A tryptophan on a beta strand is the most distinctive residue of this site, which also includes a phenylalanine, several acidic side chains and a loop rich in alanine. The target is the dihydrolipoamide acyltransferase (E2) component of a Saccharopolyspora pyruvate/2-oxoglutarate dehydrogenase complex, possibly a single domain of it.

Target sequence: MTDLHFPWPRQDPHEPGVLARWLAADGAPVRSGTAVAEVVTDGVRRTVRASASGTLWRQGAAGEHFAAGAVIGLIE

The starting binder is a nanobody of 121 residues: QVQLVESGGGVVQPGRSLRLSCAASGFTISYYIMGWYRQAPGKQRELVASINNVGSNTNYADSVKGRFTISRDNSKNTMYLQMNSLKPEDTAVYYCAKGYYYRGKLLPTYWGQGTQVTVSS

All structures and binding effects here are model predictions, and experiments might show something different. Numbering runs sequentially along each chain and follows no antibody scheme.

At the start, Y31 and Y32 of the binder's CDR1 lie against the target's G69 to V71 loop. In CDR2, N52, N53 and V54 meet target E64, H65, F66 and A70, while CDR3 residues 100 to 103 reach target W57, Q59, L74 and E76. Each variant is made from and compared with the baseline, the best design so far. All mutations are in the binder.

The interface with the target after N53D/Y101R is predicted to be less stable. In the baseline, N53 rests against target F66 and A70, and Y101 makes a backbone hydrogen bond to target Q59. The variant cannot be placed reliably on the target. A charged aspartate may be costly beside those nonpolar side chains, but the two mutations cannot be judged separately, and both are dropped.

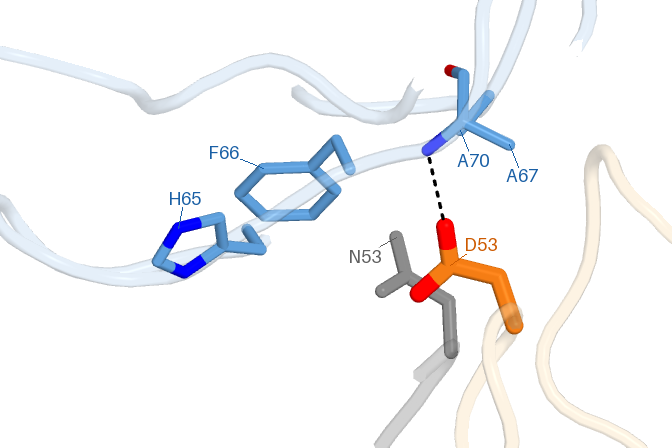
N53D near target H65, F66, A67 and A70, with the old side chain in gray, the new one in orange and target residues in blue. Only one of the repeated predictions is pictured each time, with dashes for its possible hydrogen bonds; the description keeps to bonds found in a majority of the models.

The modelled interaction made by the Y101V variant gains strength over the baseline. The hydrogen bond to target Q59 survives, since it uses the backbone, and the binder's neighbouring Y100 gains contact with target D3. Valine's branched side chain may favor a CDR3 shape that presents Y100 better. Y101V is carried forward.

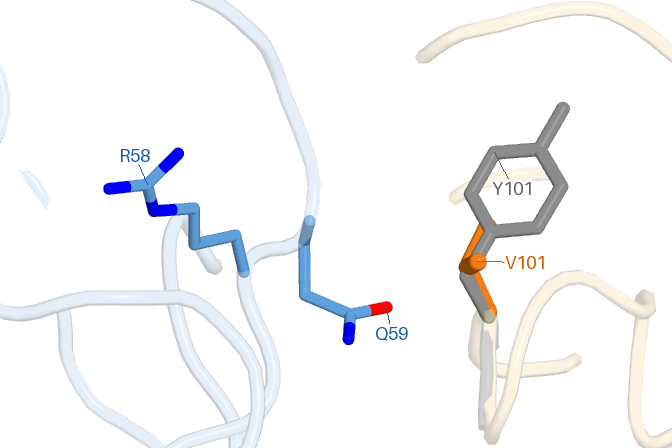
Y101V beside target R58 and Q59.

I29L/Y102R gives a better predicted binder. Y102 lies against target W57 and hydrogen-bonds to target E76; arginine keeps the tryptophan contact and forms a salt bridge with the glutamate. Its flat, positive tip suits an aromatic ring next to an acid. Elsewhere, binder Y31 picks up target H5, and binder Y100 picks up target M1. Position 29 in CDR1 makes no lasting contact before or after, though an indirect contribution is possible. Both mutations join the baseline.

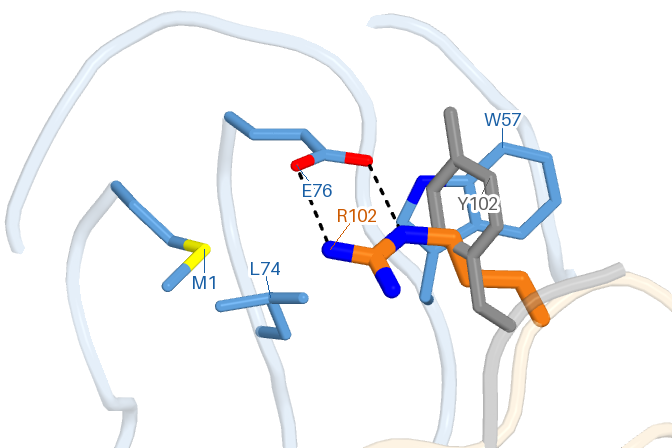
Y102R among target M1, W57, L74 and E76.

In the R103A variant, the binder's computed hold on the target is about the same. R103 leans on target W57, whereas alanine only grazes that residue and target D26. The long side chain therefore seems to add little, perhaps because binder R102 already covers the tryptophan. The baseline keeps R103.

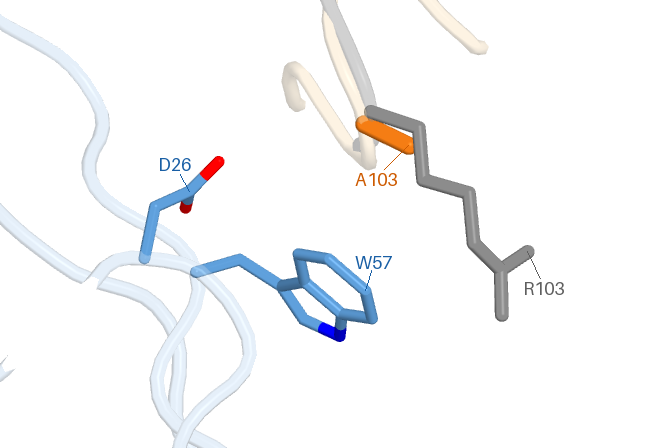
R103A with target D26 and W57.

After Y31S, the interface is expected to be less stable. The tyrosine lies against target H5, G69 and A70. Serine keeps the backbone-to-backbone hydrogen bond with target V71 and adds a hydrogen bond to the backbone of G69, but gives up the packing. The new polar contact apparently cannot replace a broad ring covering a loop of small residues, and Y31 stays.

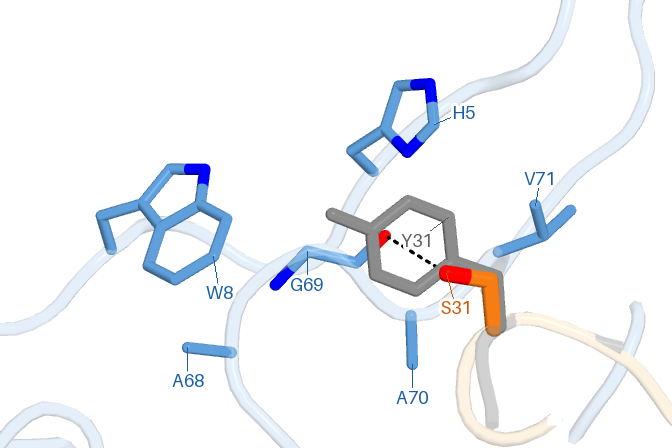
Y31S beside target H5, W8 and the A68 to V71 loop.

The predicted interaction made by the Y100L variant loses strength against the baseline. By now Y100 touches target M1, D3, Q59 and L74, and hydrogen-bonds to D3. Leucine retains only Q59 and L74. It supplies a nonpolar surface, but seems to lack the reach and the polar tip needed to engage the target's N-terminal segment. The mutation is set aside.

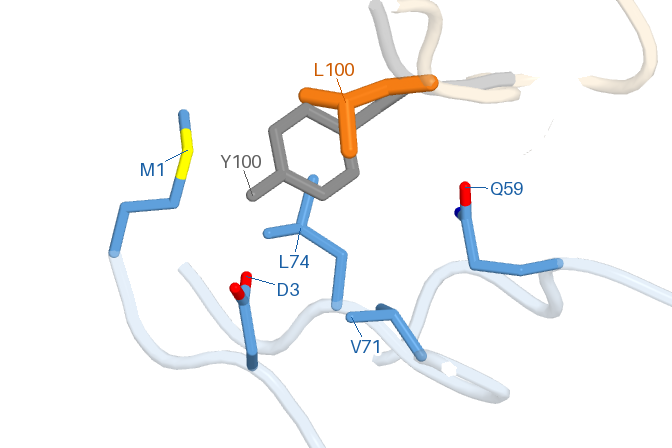
Y100L among target M1, D3, Q59, V71 and L74.

N53P makes for a better binder in the model. Asparagine touches target F66 and A70, while proline keeps only F66, and the hydrogen bond from binder N52 to target E64, present at the start but since lapsed, returns. Proline's nonpolar ring is a good partner for an aromatic side chain, and its restricted backbone may steady CDR2. P53 enters the baseline.

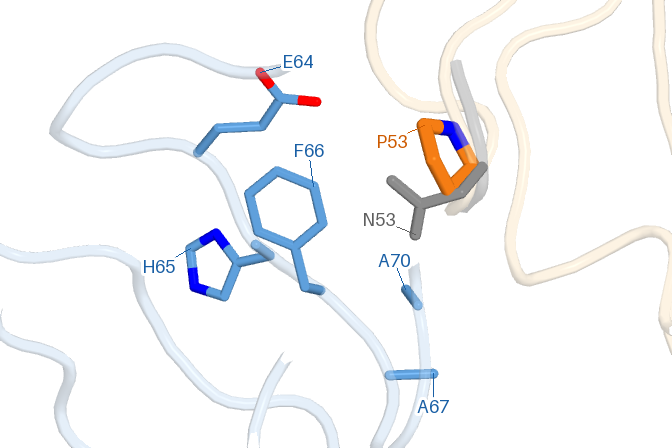
N53P near target E64, H65, F66, A67 and A70.

In the Y100V variant, the binder's predicted hold is far weaker. Valine reaches only target L74, giving up M1, Q59 and D3 along with the hydrogen bond. Binder I33 also loses its contact with target Q59, and a new one between binder V54 and target A67 does not compensate. Valine is probably too short to span this surface, so the tyrosine remains.

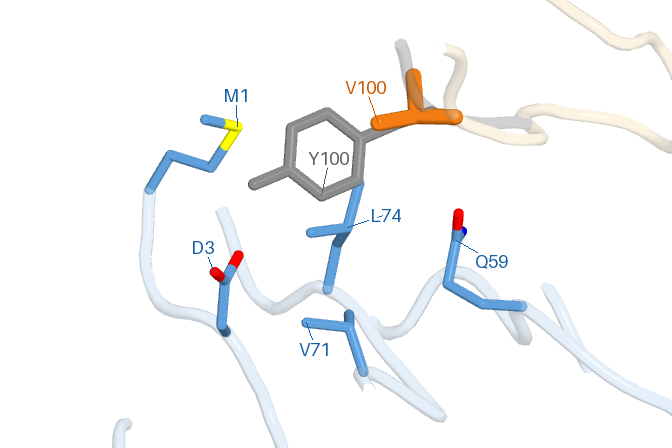
Y100V with target M1, D3, Q59, V71 and L74.

The modelled interface after S30G/V54I/G99P is more stable. Isoleucine at 54 meets target H65 and F66 just as valine does, position 30 only brushes target A70 either way, and position 99 in CDR3 has no persistent contact. These contacts do not explain the gain. The larger isoleucine may fill space better, or glycine and proline may adjust their loops, but none can be credited alone. All three are carried forward.

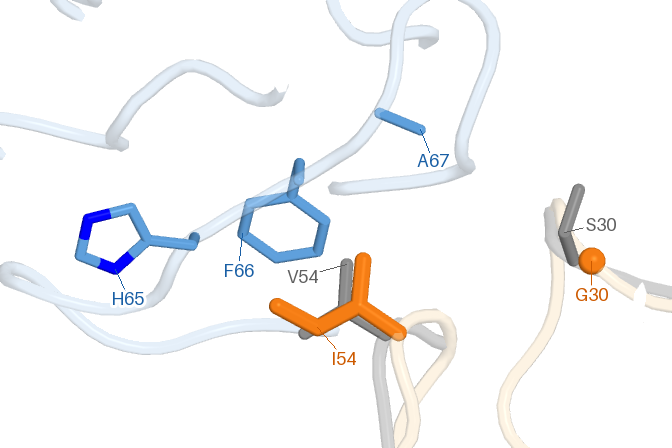
V54I and S30G, with target H65, F66 and A67.

The computed interaction made by the Y100R variant loses a great deal of strength against the baseline. Where tyrosine bridges target M1, D3, Q59 and L74, the arginine variant has no dependable binding position. The nearby aspartate might seem to invite a positive charge, but a flexible, charged chain is probably a poor substitute for a ring between methionine and leucine. The baseline stands.

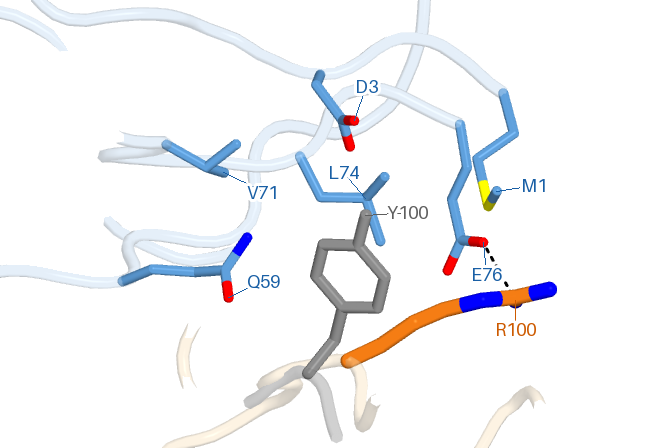
Y100R near target M1, D3, Q59, L74 and E76.

G30I/Y100L yields a far worse predicted binder. The baseline's G30 barely reaches target A70 and its Y100 spans target D3 to L74, but the variant's placement is too uncertain to assign contacts. Y100L alone costs less on an earlier baseline, so bulk at position 30 may add to the damage, although the changed background could also matter. Neither mutation is kept.

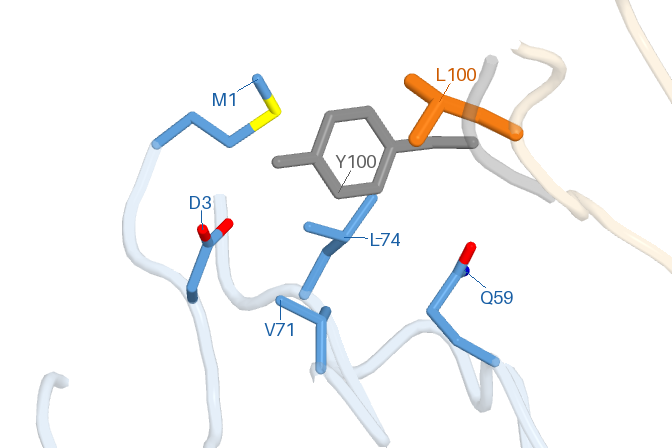
Y100L beside target M1, D3, Q59, V71 and L74.

In the Y31G variant, the binder's hold is expected to be far weaker. Y31 now rests against target W8, G69 and A70, with its backbone still bonded to target V71. With glycine, no trustworthy bound arrangement emerges. As with serine, losing the ring is the likely cost, and extra flexibility may also disturb the backbone pairing. Y31 is retained.

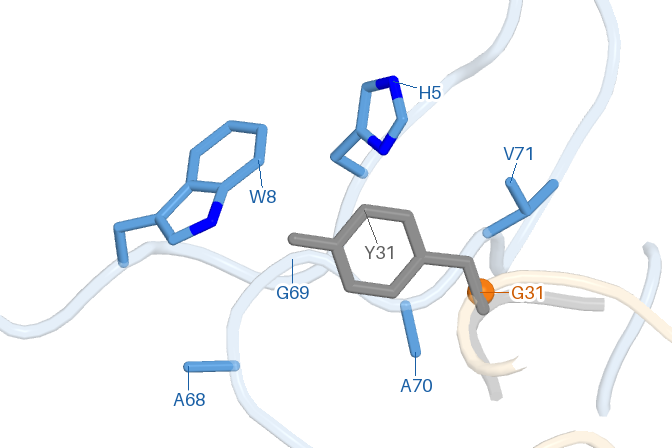
Y31G with target H5, W8 and the A68 to V71 loop.

The interface after the reversion P53N is predicted to be less stable. Asparagine keeps the contact with target F66 and recovers the one with target A70, so touching more of the target is not enough. Proline is favored in both directions and on different baselines, which fits a benefit from its rigidity or its nonpolar ring. It stays.

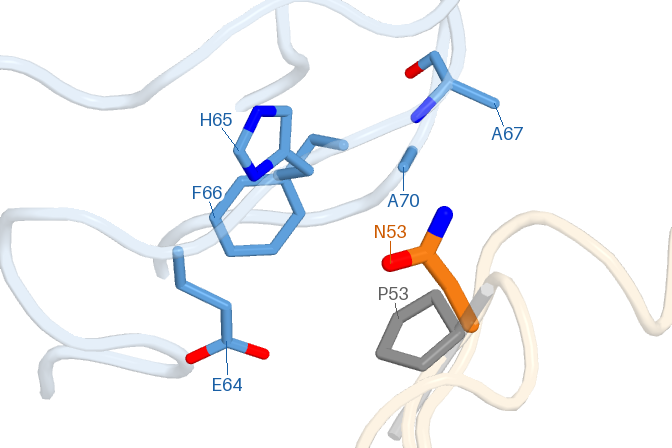
P53N near target E64, H65, F66, A67 and A70.

The modelled interaction made by the Y100R/R103K variant falls far below the baseline in strength. Here R100 forms a salt bridge with target D3 and touches target L74, but lacks the tyrosine's contacts with target M1 and Q59. K103 sits against target W57 as arginine does. Since position 103 tolerates alanine and Y100R alone is very costly, position 100 is the likely cause despite its salt bridge. Both mutations are dropped.

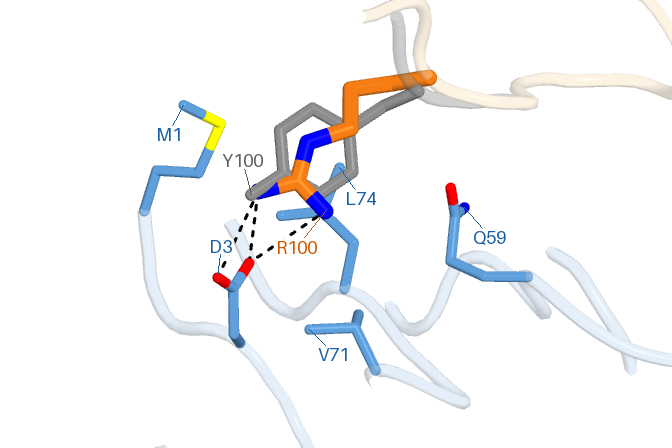
Y100R among target M1, D3, Q59, V71 and L74.

Y32H/N52Q/Y100F is predicted to give a far worse binder. In the baseline, Y32 touches target V71 and D3, both Y32 and Y100 hydrogen-bond to D3, and N52 hydrogen-bonds to target E64. The variant cannot be positioned with confidence. Each mutation alters a hydrogen-bonding group: histidine is shorter, glutamine is longer and phenylalanine lacks the hydroxyl. Their separate shares of the loss are unknown, and none is adopted.

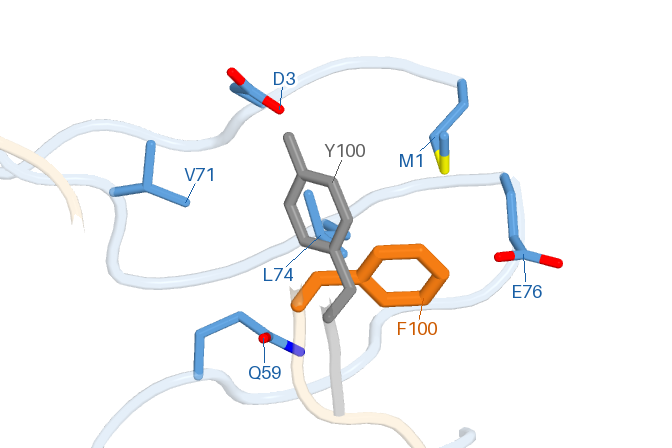
Y100F with target M1, D3, Q59, L74 and E76.

In the I33L/Y100M/R102I variant, the binder's computed hold is far weaker. Leucine at 33 in CDR1 loses the isoleucine's contact with target Q59. Methionine at 100 keeps target Q59 and L74 but, like leucine there, misses M1 and D3. Isoleucine at 102 meets target W57 and L74 while giving up the salt bridge to E76. Leaving those target acids with fewer partners plausibly contributes, though the effects cannot be separated. The baseline is unchanged.

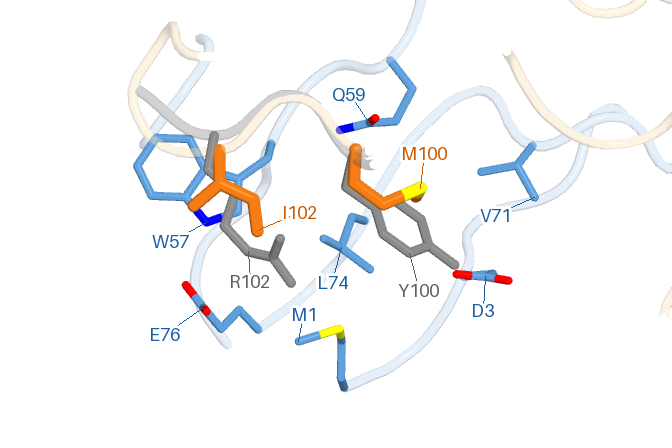
Y100M and R102I among target M1, D3, W57, Q59, L74 and E76.

After Y31D/I54S, the interface is expected to be far less stable. Y31 covers target W8, G69 and A70, and I54 lies against target H65 and F66, whereas the variant finds no reliable position. Small polar side chains probably remove useful packing from CDR1 and CDR2 at once. Neither mutation is taken up.

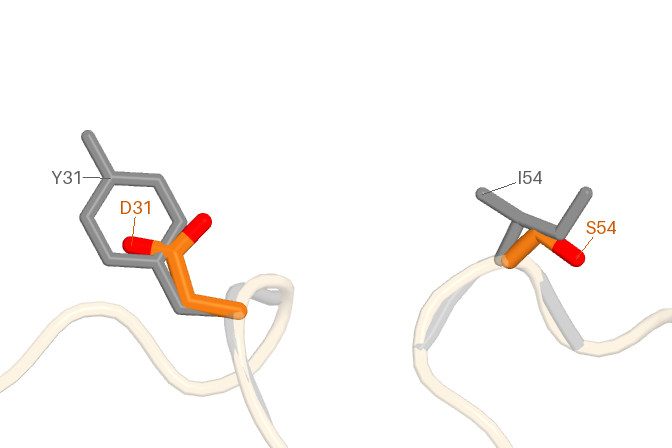
Y31D and I54S, with the old binder laid onto the new pose and no target residue close enough to be drawn.

The best design overall is I29L/S30G/N53P/V54I/G99P/Y101V/Y102R. It is predicted to bind far better than the starting nanobody, and its interface is modelled with confidence.

Final sequence: QVQLVESGGGVVQPGRSLRLSCAASGFTLGYYIMGWYRQAPGKQRELVASINPIGSNTNYADSVKGRFTISRDNSKNTMYLQMNSLKPEDTAVYYCAKPYVRRGKLLPTYWGQGTQVTVSS

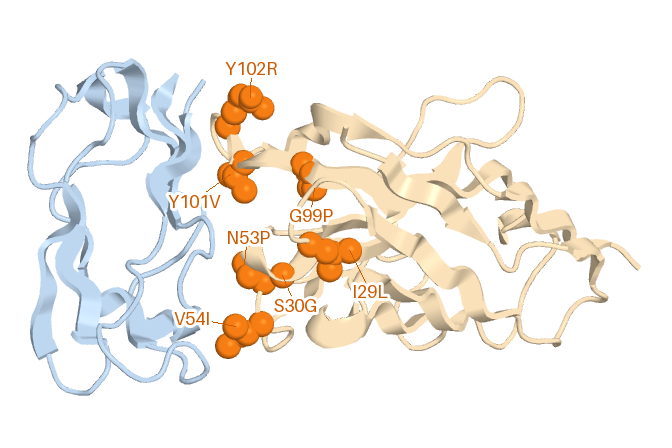
The whole final complex, with the target in pale blue, the binder in pale orange and the side chains that differ from the start as orange spheres.

The predictions favor a binder anchored by tyrosines at 100 and 31. Y100 supplies a ring that spans target M1, Q59 and L74 and a hydroxyl suited to target D3; leucine, valine and arginine each fall short, and phenylalanine and methionine appear only in combinations that fare badly. Y31 covers target W8, G69 and A70 while its backbone pairs with target V71. In CDR2, proline at 53 is preferred over asparagine against target F66. In CDR3, valine is preferred over tyrosine at 101, where the backbone makes the contact.

With support only from combined mutations, the predictions also favor arginine at 102 between target W57 and E76, a nonpolar side chain at 54 against target H65 and F66, and keeping binder Y32, I33 and N52 as partners for target D3, Q59 and E64 respectively. L29, G30 and P99 belong to the best design without a demonstrated role of their own, and position 103 appears tolerant. The changes to avoid are shrinking either anchoring tyrosine, trading its ring for a lone hydrogen bond or salt bridge and, more tentatively, placing an acid at 31 or 53.